# Swapping side chains on a minibinder for the tryptophan synthase alpha chain

The target is the alpha chain of tryptophan synthase from Candidatus Kryptonia, an enzyme of tryptophan biosynthesis. The site consists mostly of loops, with a few strand and helix residues, and mixes hydrophobic patches with polar and charged groups.

Target sequence: MNRIEKVLNQKKKLFIPYITPEFPVKGVTLPLLEALVDAGSDMIEMGIPFSDPIADGPTIQHSSYVALKNGVNLKKIFSLVAEFRKNYSTPLILMGYINSILAWGLEKFICEAVSSGVDGLIVADLPVEEADELIRVSQDFKFSNIFLVAPTSSDERIKMISEKSTHFVYCVSVTGVTGEREDFGGEEFENFMRRVKANSKKPYVVGFGISKREHVMRAWQWADGVVVGSALIKQLFGVEDISKCVKIAYEFINELKNGLVEAKG

Starting binder, 74 residues: SRIIVEDLITIHFLMHGPEFSIVKRINELFFEESLEAAIRYLRRVHNSGSTPFPVRHLRAQHRRYQRALARERQ

The two are predicted to dock like this:
Amino acid sequence: MNRIEKVLNQKKKLFIPYITPEFPVKGVTLPLLEALVDAGSDMIEMGIPFSDPIADGPTIQHSSYVALKNGVNLKKIFSLVAEFRKNYSTPLILMGYINSILAWGLEKFICEAVSSGVDGLIVADLPVEEADELIRVSQDFKFSNIFLVAPTSSDERIKMISEKSTHFVYCVSVTGVTGEREDFGGEEFENFMRRVKANSKKPYVVGFGISKREHVMRAWQWADGVVVGSALIKQLFGVEDISKCVKIAYEFINELKNGLVEAKG
Amino acid sequence: SRIIVEDLITIHFLMHGPEFSIVKRINELFFEESLEAAIRYLRRVHNSGSTPFPVRHLRAQHRRYQRALARERQ
């Protein structure tokens, strides 16, 4: 049974942090993953750093730049996952862009991902209409593909994305990180969630723009899980000590997931 | 088709910073005006002290859209 399916069968609201490997400091990834599990993360999403440091928004761009400077590549990522798997069964999903995967070789990538213990893949720039080969190869290895739904997606596209996704659907949220005003994203968020609920027979999670406890609680009212990404990465900006990274990440996840703050000054 | 390309643009920019209202305006300009109009708007929004947004992404989606339109004629 795929590790993702096992977690979904627990039928609870999910909390899924996103990290960039080897960010903010070289060697941090394994301790950081352990801290995320210990804080109660249900699944973990790990970004494959983008080779063009100006391609992304400021938070992900910065974390990718630092990771690449620290020597991260796909071979290192697979090695880190294999080491993590020695002690942990928490589902782990990679997120990346199609050209990085094709450069490695599609079948080779999926084979090595499965062998290392990666459970699934999100290819942010691959539409489901162009994903037939990826889906076919993934089925041969019993590997999961998670497709993205956007607020611009038609009802018919949401149905197709849900049918093609393995286990669950990932909804890109309209809840704004830069806007702490609930009314800015509230009505559009609710309308989007209603459309996804009406058009997906699979569980769905919502991410992007989630930065604080109230966002998590609101998202859980509408979705089966939440993904917290850039807000976690921002907590780690400029931190050079691995132990401090671990403490910050643990406390941040604990606050968002459980509503408790244990950091003391 | 436009549906696919619009979703790709929307996903990319929502993942990486801008509010949805900004993303809606980028899509409007991209599809109803021109690639250059969308790039000009992106630069205006970005000039408020952020790092340069990836104009390369919009160019890539423009190429994808043009290829899709060419295939639909067959």

All structures, and the effect of every swap, are computed rather than measured. Each trial is built on the best design so far and compared with it.

## Trial 1: Arg64Lys

Binder Arg64, in helix 4, forms a salt bridge with target Glu130. The computed result is much weaker binding, so arginine stays. The variant cannot be placed reliably on the target. Since lysine keeps the charge, arginine's longer reach or forked hydrogen-bonding group may be what matters.

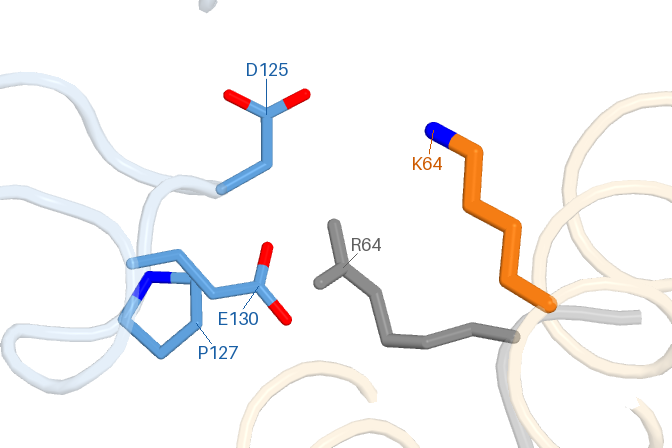
Arg64Lys laid onto the earlier design's pose, with the old side chain gray, the new one orange, and target Asp125, Pro127 and Glu130 blue. Throughout, dashed lines are the polar contacts of just the one model drawn; the text counts only contacts that most of the models share.

## Trial 2: Thr51Leu

Binder Thr51, in helix 4, has no consistent target contact. The variant's engagement with the target likely fades sharply, and the swap is dropped. No dependable binding arrangement emerges, and the contacts do not explain why.

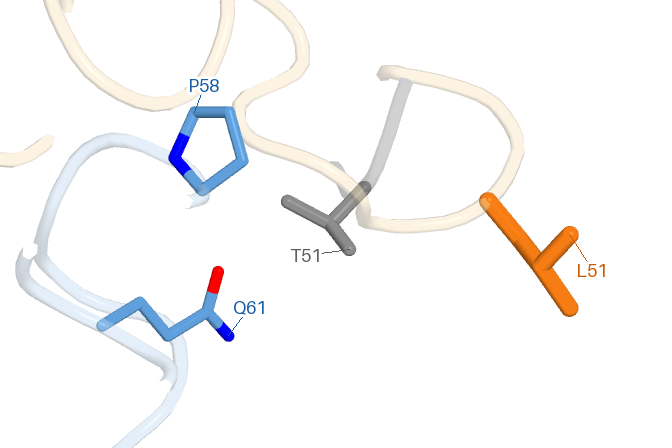
Thr51Leu overlaid on the earlier pose, with target Pro58 and Gln61.

## Trial 3: His12Tyr/Met15Val

In binder helix 1, His12 grazes target Asp56 and Tyr97, while Met15 rests against target Met95, Ala124 and Phe208. Given these swaps, the model expects greatly diminished binding, so neither is kept. The variant's placement is uncertain. Valine may be too short for methionine's hydrophobic patch, or tyrosine too bulky, but the effects cannot be separated.

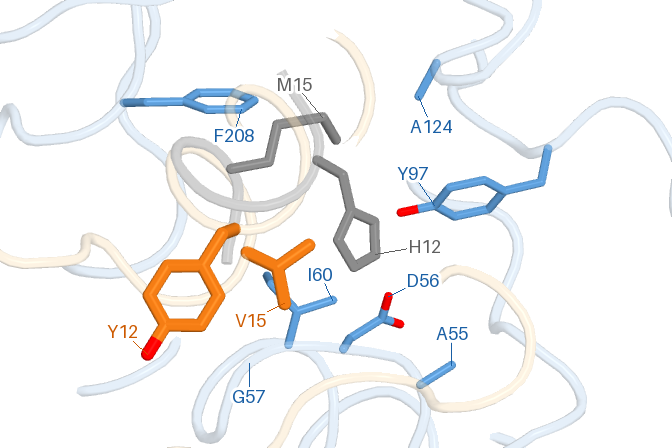
His12Tyr/Met15Val overlaid on the earlier pose, near target Asp56, Tyr97, Ala124 and Phe208.

## Trial 4: Pro18Phe

Pro18 sits in a binder loop, without a regular partner on the target. Predicted binding improves, and Phe18 is carried forward. It makes no lasting contact either, so the interface offers no direct explanation. Removing proline's backbone constraint might let the loop settle better.

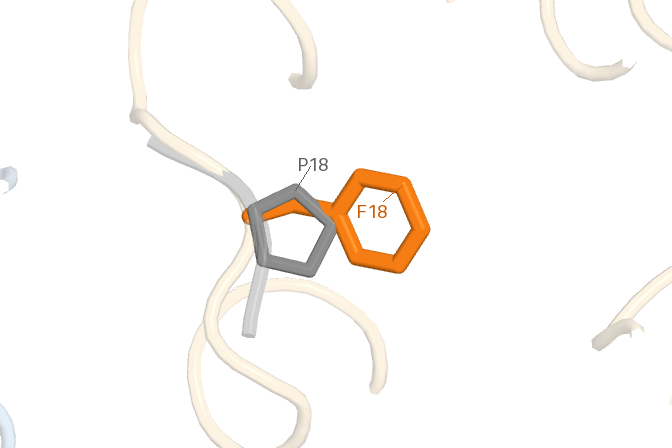
Pro18Phe, with no target residue near enough to draw.

## Trial 5: Leu14Lys

Binder Leu14, in helix 1, lies against target Pro151 and Val172. Computed binding is essentially unaltered, so leucine stays.

Lysine touches target Val172, Val174 and Phe208 and hydrogen bonds to the backbone of Val174 and Thr175. Binder Arg64 also picks up target Pro127. Lysine's flexible carbon chain probably stands in for leucine, while the new bonds may only repay the cost of partly burying a charge.

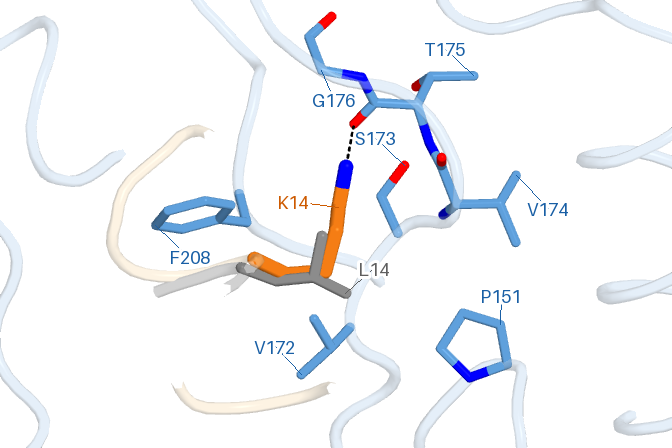
Leu14Lys among target Pro151, Val172, Val174, Thr175 and Phe208.

## Trial 6: Asp7Gly/Met15Arg

Both positions are in binder helix 1. Asp7 touches target Ala150, hydrogen bonds to Thr152 and Ser153, and forms a salt bridge with Arg157. Binder Met15 contacts target Ala124 and Phe208. Engagement likely falls steeply, and both swaps are discarded.

The model finds no trustworthy placement. Either swap could be responsible: glycine removes a polar network and tends to loosen helices, while arginine brings charge to a hydrophobic patch.

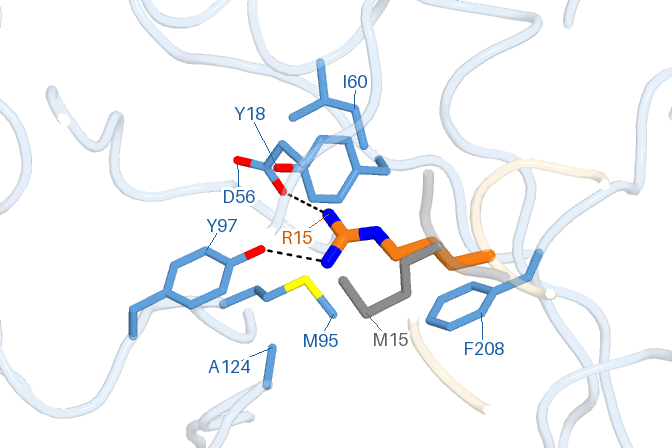
Met15Arg with target Asp56, Met95, Tyr97, Ala124 and Phe208.

## Trial 7: Pro54Phe

Binder Pro54, in helix 4, makes no persistent target contact. With phenylalanine, the model expects improved binding, and the swap is kept.

The ring lies against target Pro58, while binder Ser50 gains target Gly57 and binder Phe53 gains target Gln61. Aromatic rings pair well with proline, so this contact plausibly helps, as might removing a proline from the binder's helix.

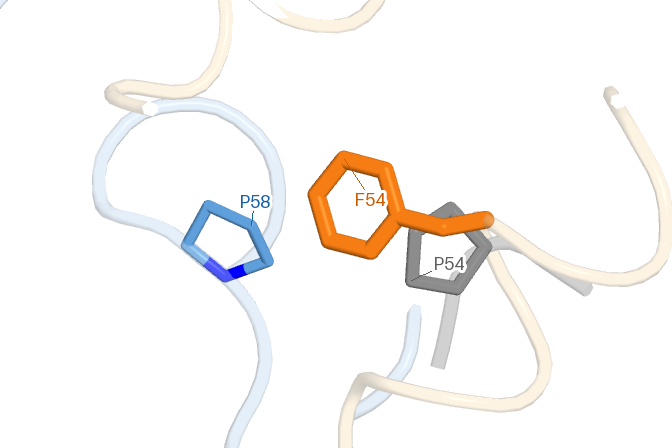
Pro54Phe beside target Pro58.

## Trial 8: His16Leu/Ser50Gln

Binder His16, in helix 1, touches target Pro58 and hydrogen bonds to Tyr97. Binder Ser50, in helix 4, meets target Gly57 and Pro58. Predicted binding suffers badly, so both original residues remain.

Leu16 touches only target Gly57, and Gln50 only target Pro58. Binder Phe53 gains target Pro53, but binder Met15 loses target Ala124. The missing hydrogen bond or crowding by glutamine could contribute, though neither swap is tested alone.

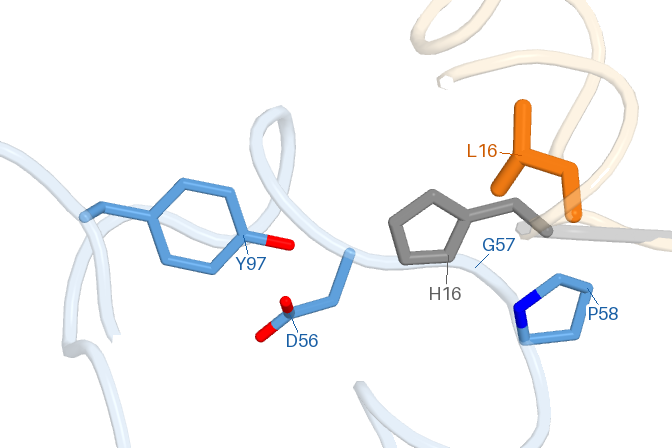
His16Leu with target Asp56, Gly57, Pro58 and Tyr97.

## Trial 9: Leu8Arg

Binder Leu8, in helix 1, nestles against target Asp125 and Pro127. Computed binding is far weaker, and leucine is retained. Arginine hydrogen bonds to the backbone of target Asp125 but gives up leucine's packing. That bond probably cannot make up for a snug nonpolar fit, even beside an acidic residue.

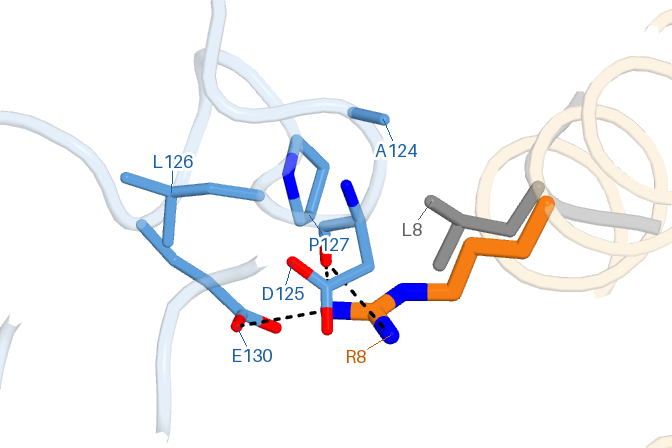
Leu8Arg with target Asp125, Pro127 and Glu130.

## Trial 10: Ile3Glu/Glu19Pro

Binder Ile3, in helix 1, leans on target Arg157, and binder loop residue Glu19 brushes target Thr175. Engagement likely intensifies, and both swaps join the best design so far.

Glu3 keeps the Arg157 contact and adds a hydrogen bond to target Ser154, while Pro19 only skims target Thr175 and Gly176. Binder His16 gains target Ile60, and target Asp52 gains a contact with binder Phe53 and a salt bridge with binder Arg56. Binder Met15 loses target Ala124. Glutamate may suit its polar, positively charged surroundings, and proline may stiffen the loop, but credit belongs to the pair.

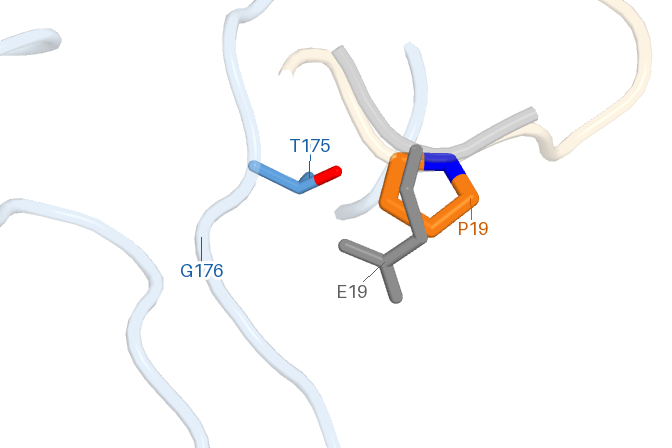
Glu19Pro near target Thr175 and Gly176.

## Trial 11: Phe53Val

Binder Phe53, in helix 4, spans target Phe50, Asp52, Pro58 and Gln61. Given valine, the model expects diminished binding, so phenylalanine stays.

Valine reaches only target Pro53. Binder His16 shifts from target Pro58 to Asp56 and Gly57, binder Ser50 loses target Gly57, and the Arg56 salt bridge disappears. The large ring probably helps seat its neighbors along this target loop.

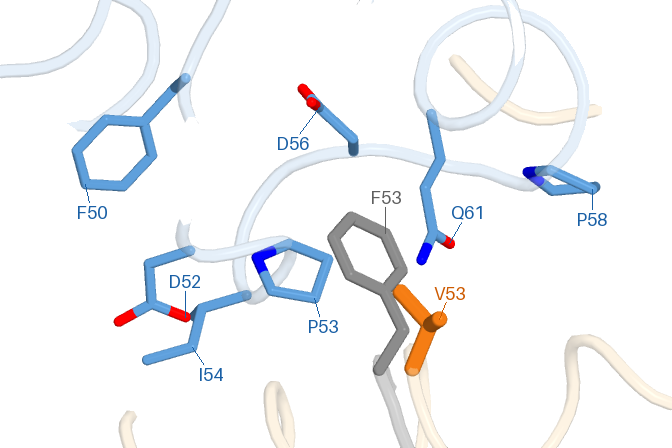
Phe53Val with target Phe50, Asp52, Pro53, Pro58 and Gln61.

## Trial 12: Ile4Asp/His16Phe

In binder helix 1, Ile4 contacts target Pro127 and Glu129, and His16 contacts target Pro58 and Ile60. Modelled binding suffers, and the pair is dropped.

Asp4 keeps the same partners but puts negative charge near target Glu129 and Glu130. Phe16 adds target Phe50 and Gln61, while binder Glu3 loses target Arg157 and binder Arg56 loses target Pro53. Repulsion is a plausible cause, though phenylalanine's own effect is unknown.

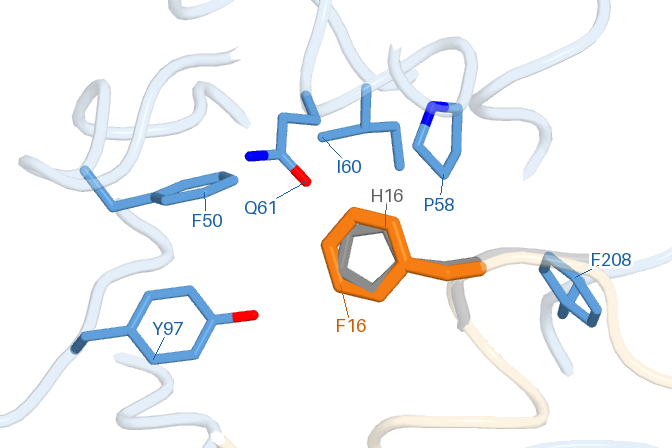
His16Phe among target Phe50, Pro58, Ile60 and Gln61.

## Trial 13: Glu6Asp

Binder Glu6, in helix 1, rests on target Thr152. The computation gives weaker binding, so glutamate remains.

Aspartate still touches Thr152, and binder Met15 regains target Ala124. However, binder Asp7, Phe20 and Phe53 lose target Ala150, Glu188 and Asp52, respectively. Aspartate is shorter and less comfortable in helices, which may alter how the binder sits.

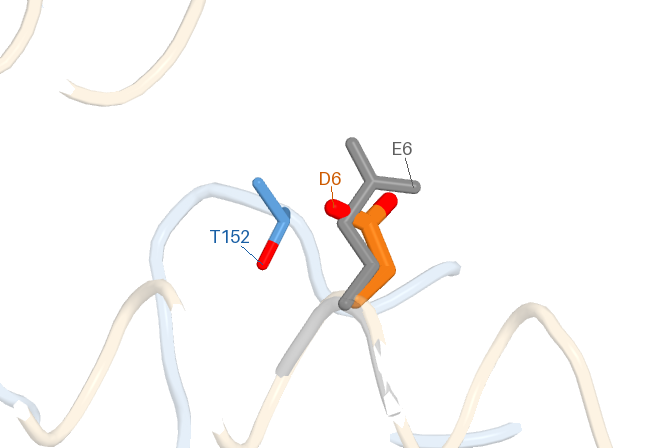
Glu6Asp beside target Thr152.

## Trial 14: Leu14Tyr

Binder Leu14 contacts target Pro151 and Val172 from helix 1. The tyrosine variant's engagement likely fades, and it is set aside.

The ring adds target Ser173 and Val174, but binder Phe20 loses target Pro151 and Thr152, and binder Asp7 loses target Ala150. Unlike flexible lysine, rigid tyrosine may make room at its neighbors' expense.

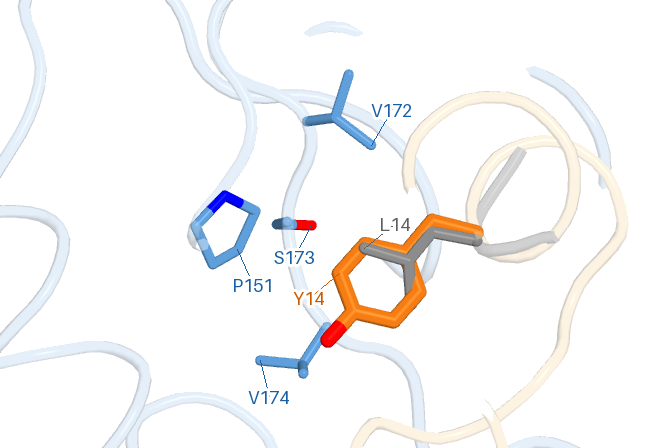
Leu14Tyr with target Pro151, Val172, Ser173 and Val174.

## Trial 15: Phe18Ile/Asn27Glu

Binder loop residue Phe18 grazes target Thr175, and Asn27, in binder helix 2, grazes target Thr152. The model expects greatly diminished binding, so neither swap is kept.

Ile18 has no consistent partner, and Glu27 still only brushes Thr152. Binder His16 moves from target Pro58 to Asp56 and Gly57, while binder Asp7 and Ser50 lose target Ala150 and Gly57, respectively. The swapped residues' own contacts do not explain so large a loss.

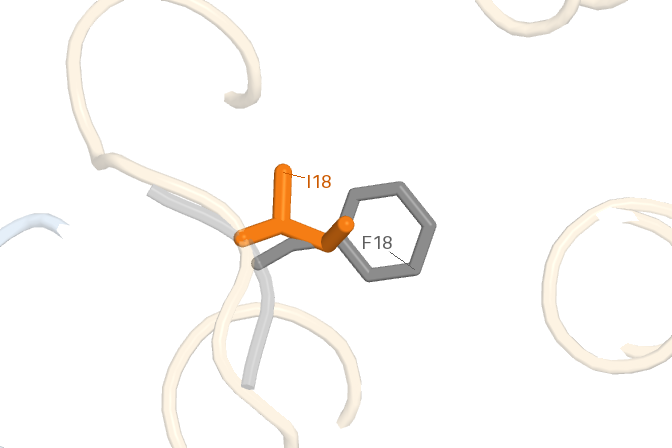
Phe18Ile, with no target residue within drawing range.

## The best design overall

The top-ranked variant carries Ile3Glu/Pro18Phe/Glu19Pro/Pro54Phe. It is predicted to bind far better than the start, with a confidently modelled interface.

Final sequence: SREIVEDLITIHFLMHGFPFSIVKRINELFFEESLEAAIRYLRRVHNSGSTPFFVRHLRAQHRRYQRALARERQ

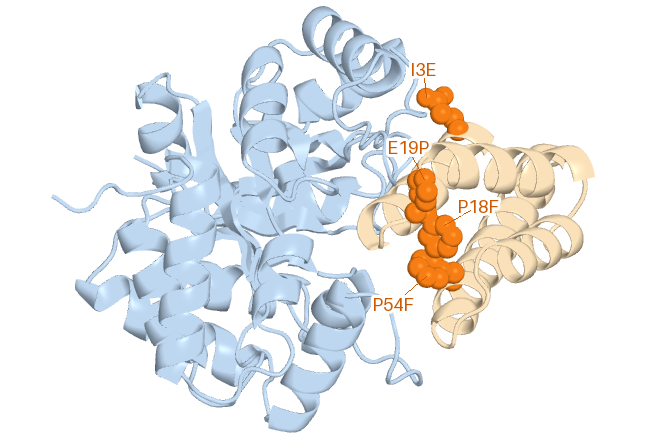
The final complex, with the target pale blue, the binder pale orange, and side chains that differ from the start as orange spheres.

## What this target wants from a binder

The predictions favor a helix 1 with nonpolar Ile4 and Leu8 against target Pro127, Ile11 against Leu148, Ala150 and Val172, and Met15 against Phe208. Binder position 14 accepts leucine or lysine. On the polar side, they favor binder Glu3, Glu6, Asp7 and Thr10 facing target Thr152, Ser153, Ser154 and Arg157. Several of these residues were changed only in pairs, and Thr10 and Ile11 not at all.

In helix 4, they favor aromatic rings at 53 and 54 around target Pro58, and Arg64 opposite target Glu130. Binder His16, Phe20, Lys24, Ser50 and Arg56 supply supporting contacts. Phe18 is preferred over proline in the binder's loop despite minimal contact.

They argue against shortening binder residues 6, 53 or 64, and against arginine at 8, tyrosine at 14 or leucine at 51. Less certainly, they disfavor an acid at 4, beside the target's glutamates, and disturbing Asp7 or Met15.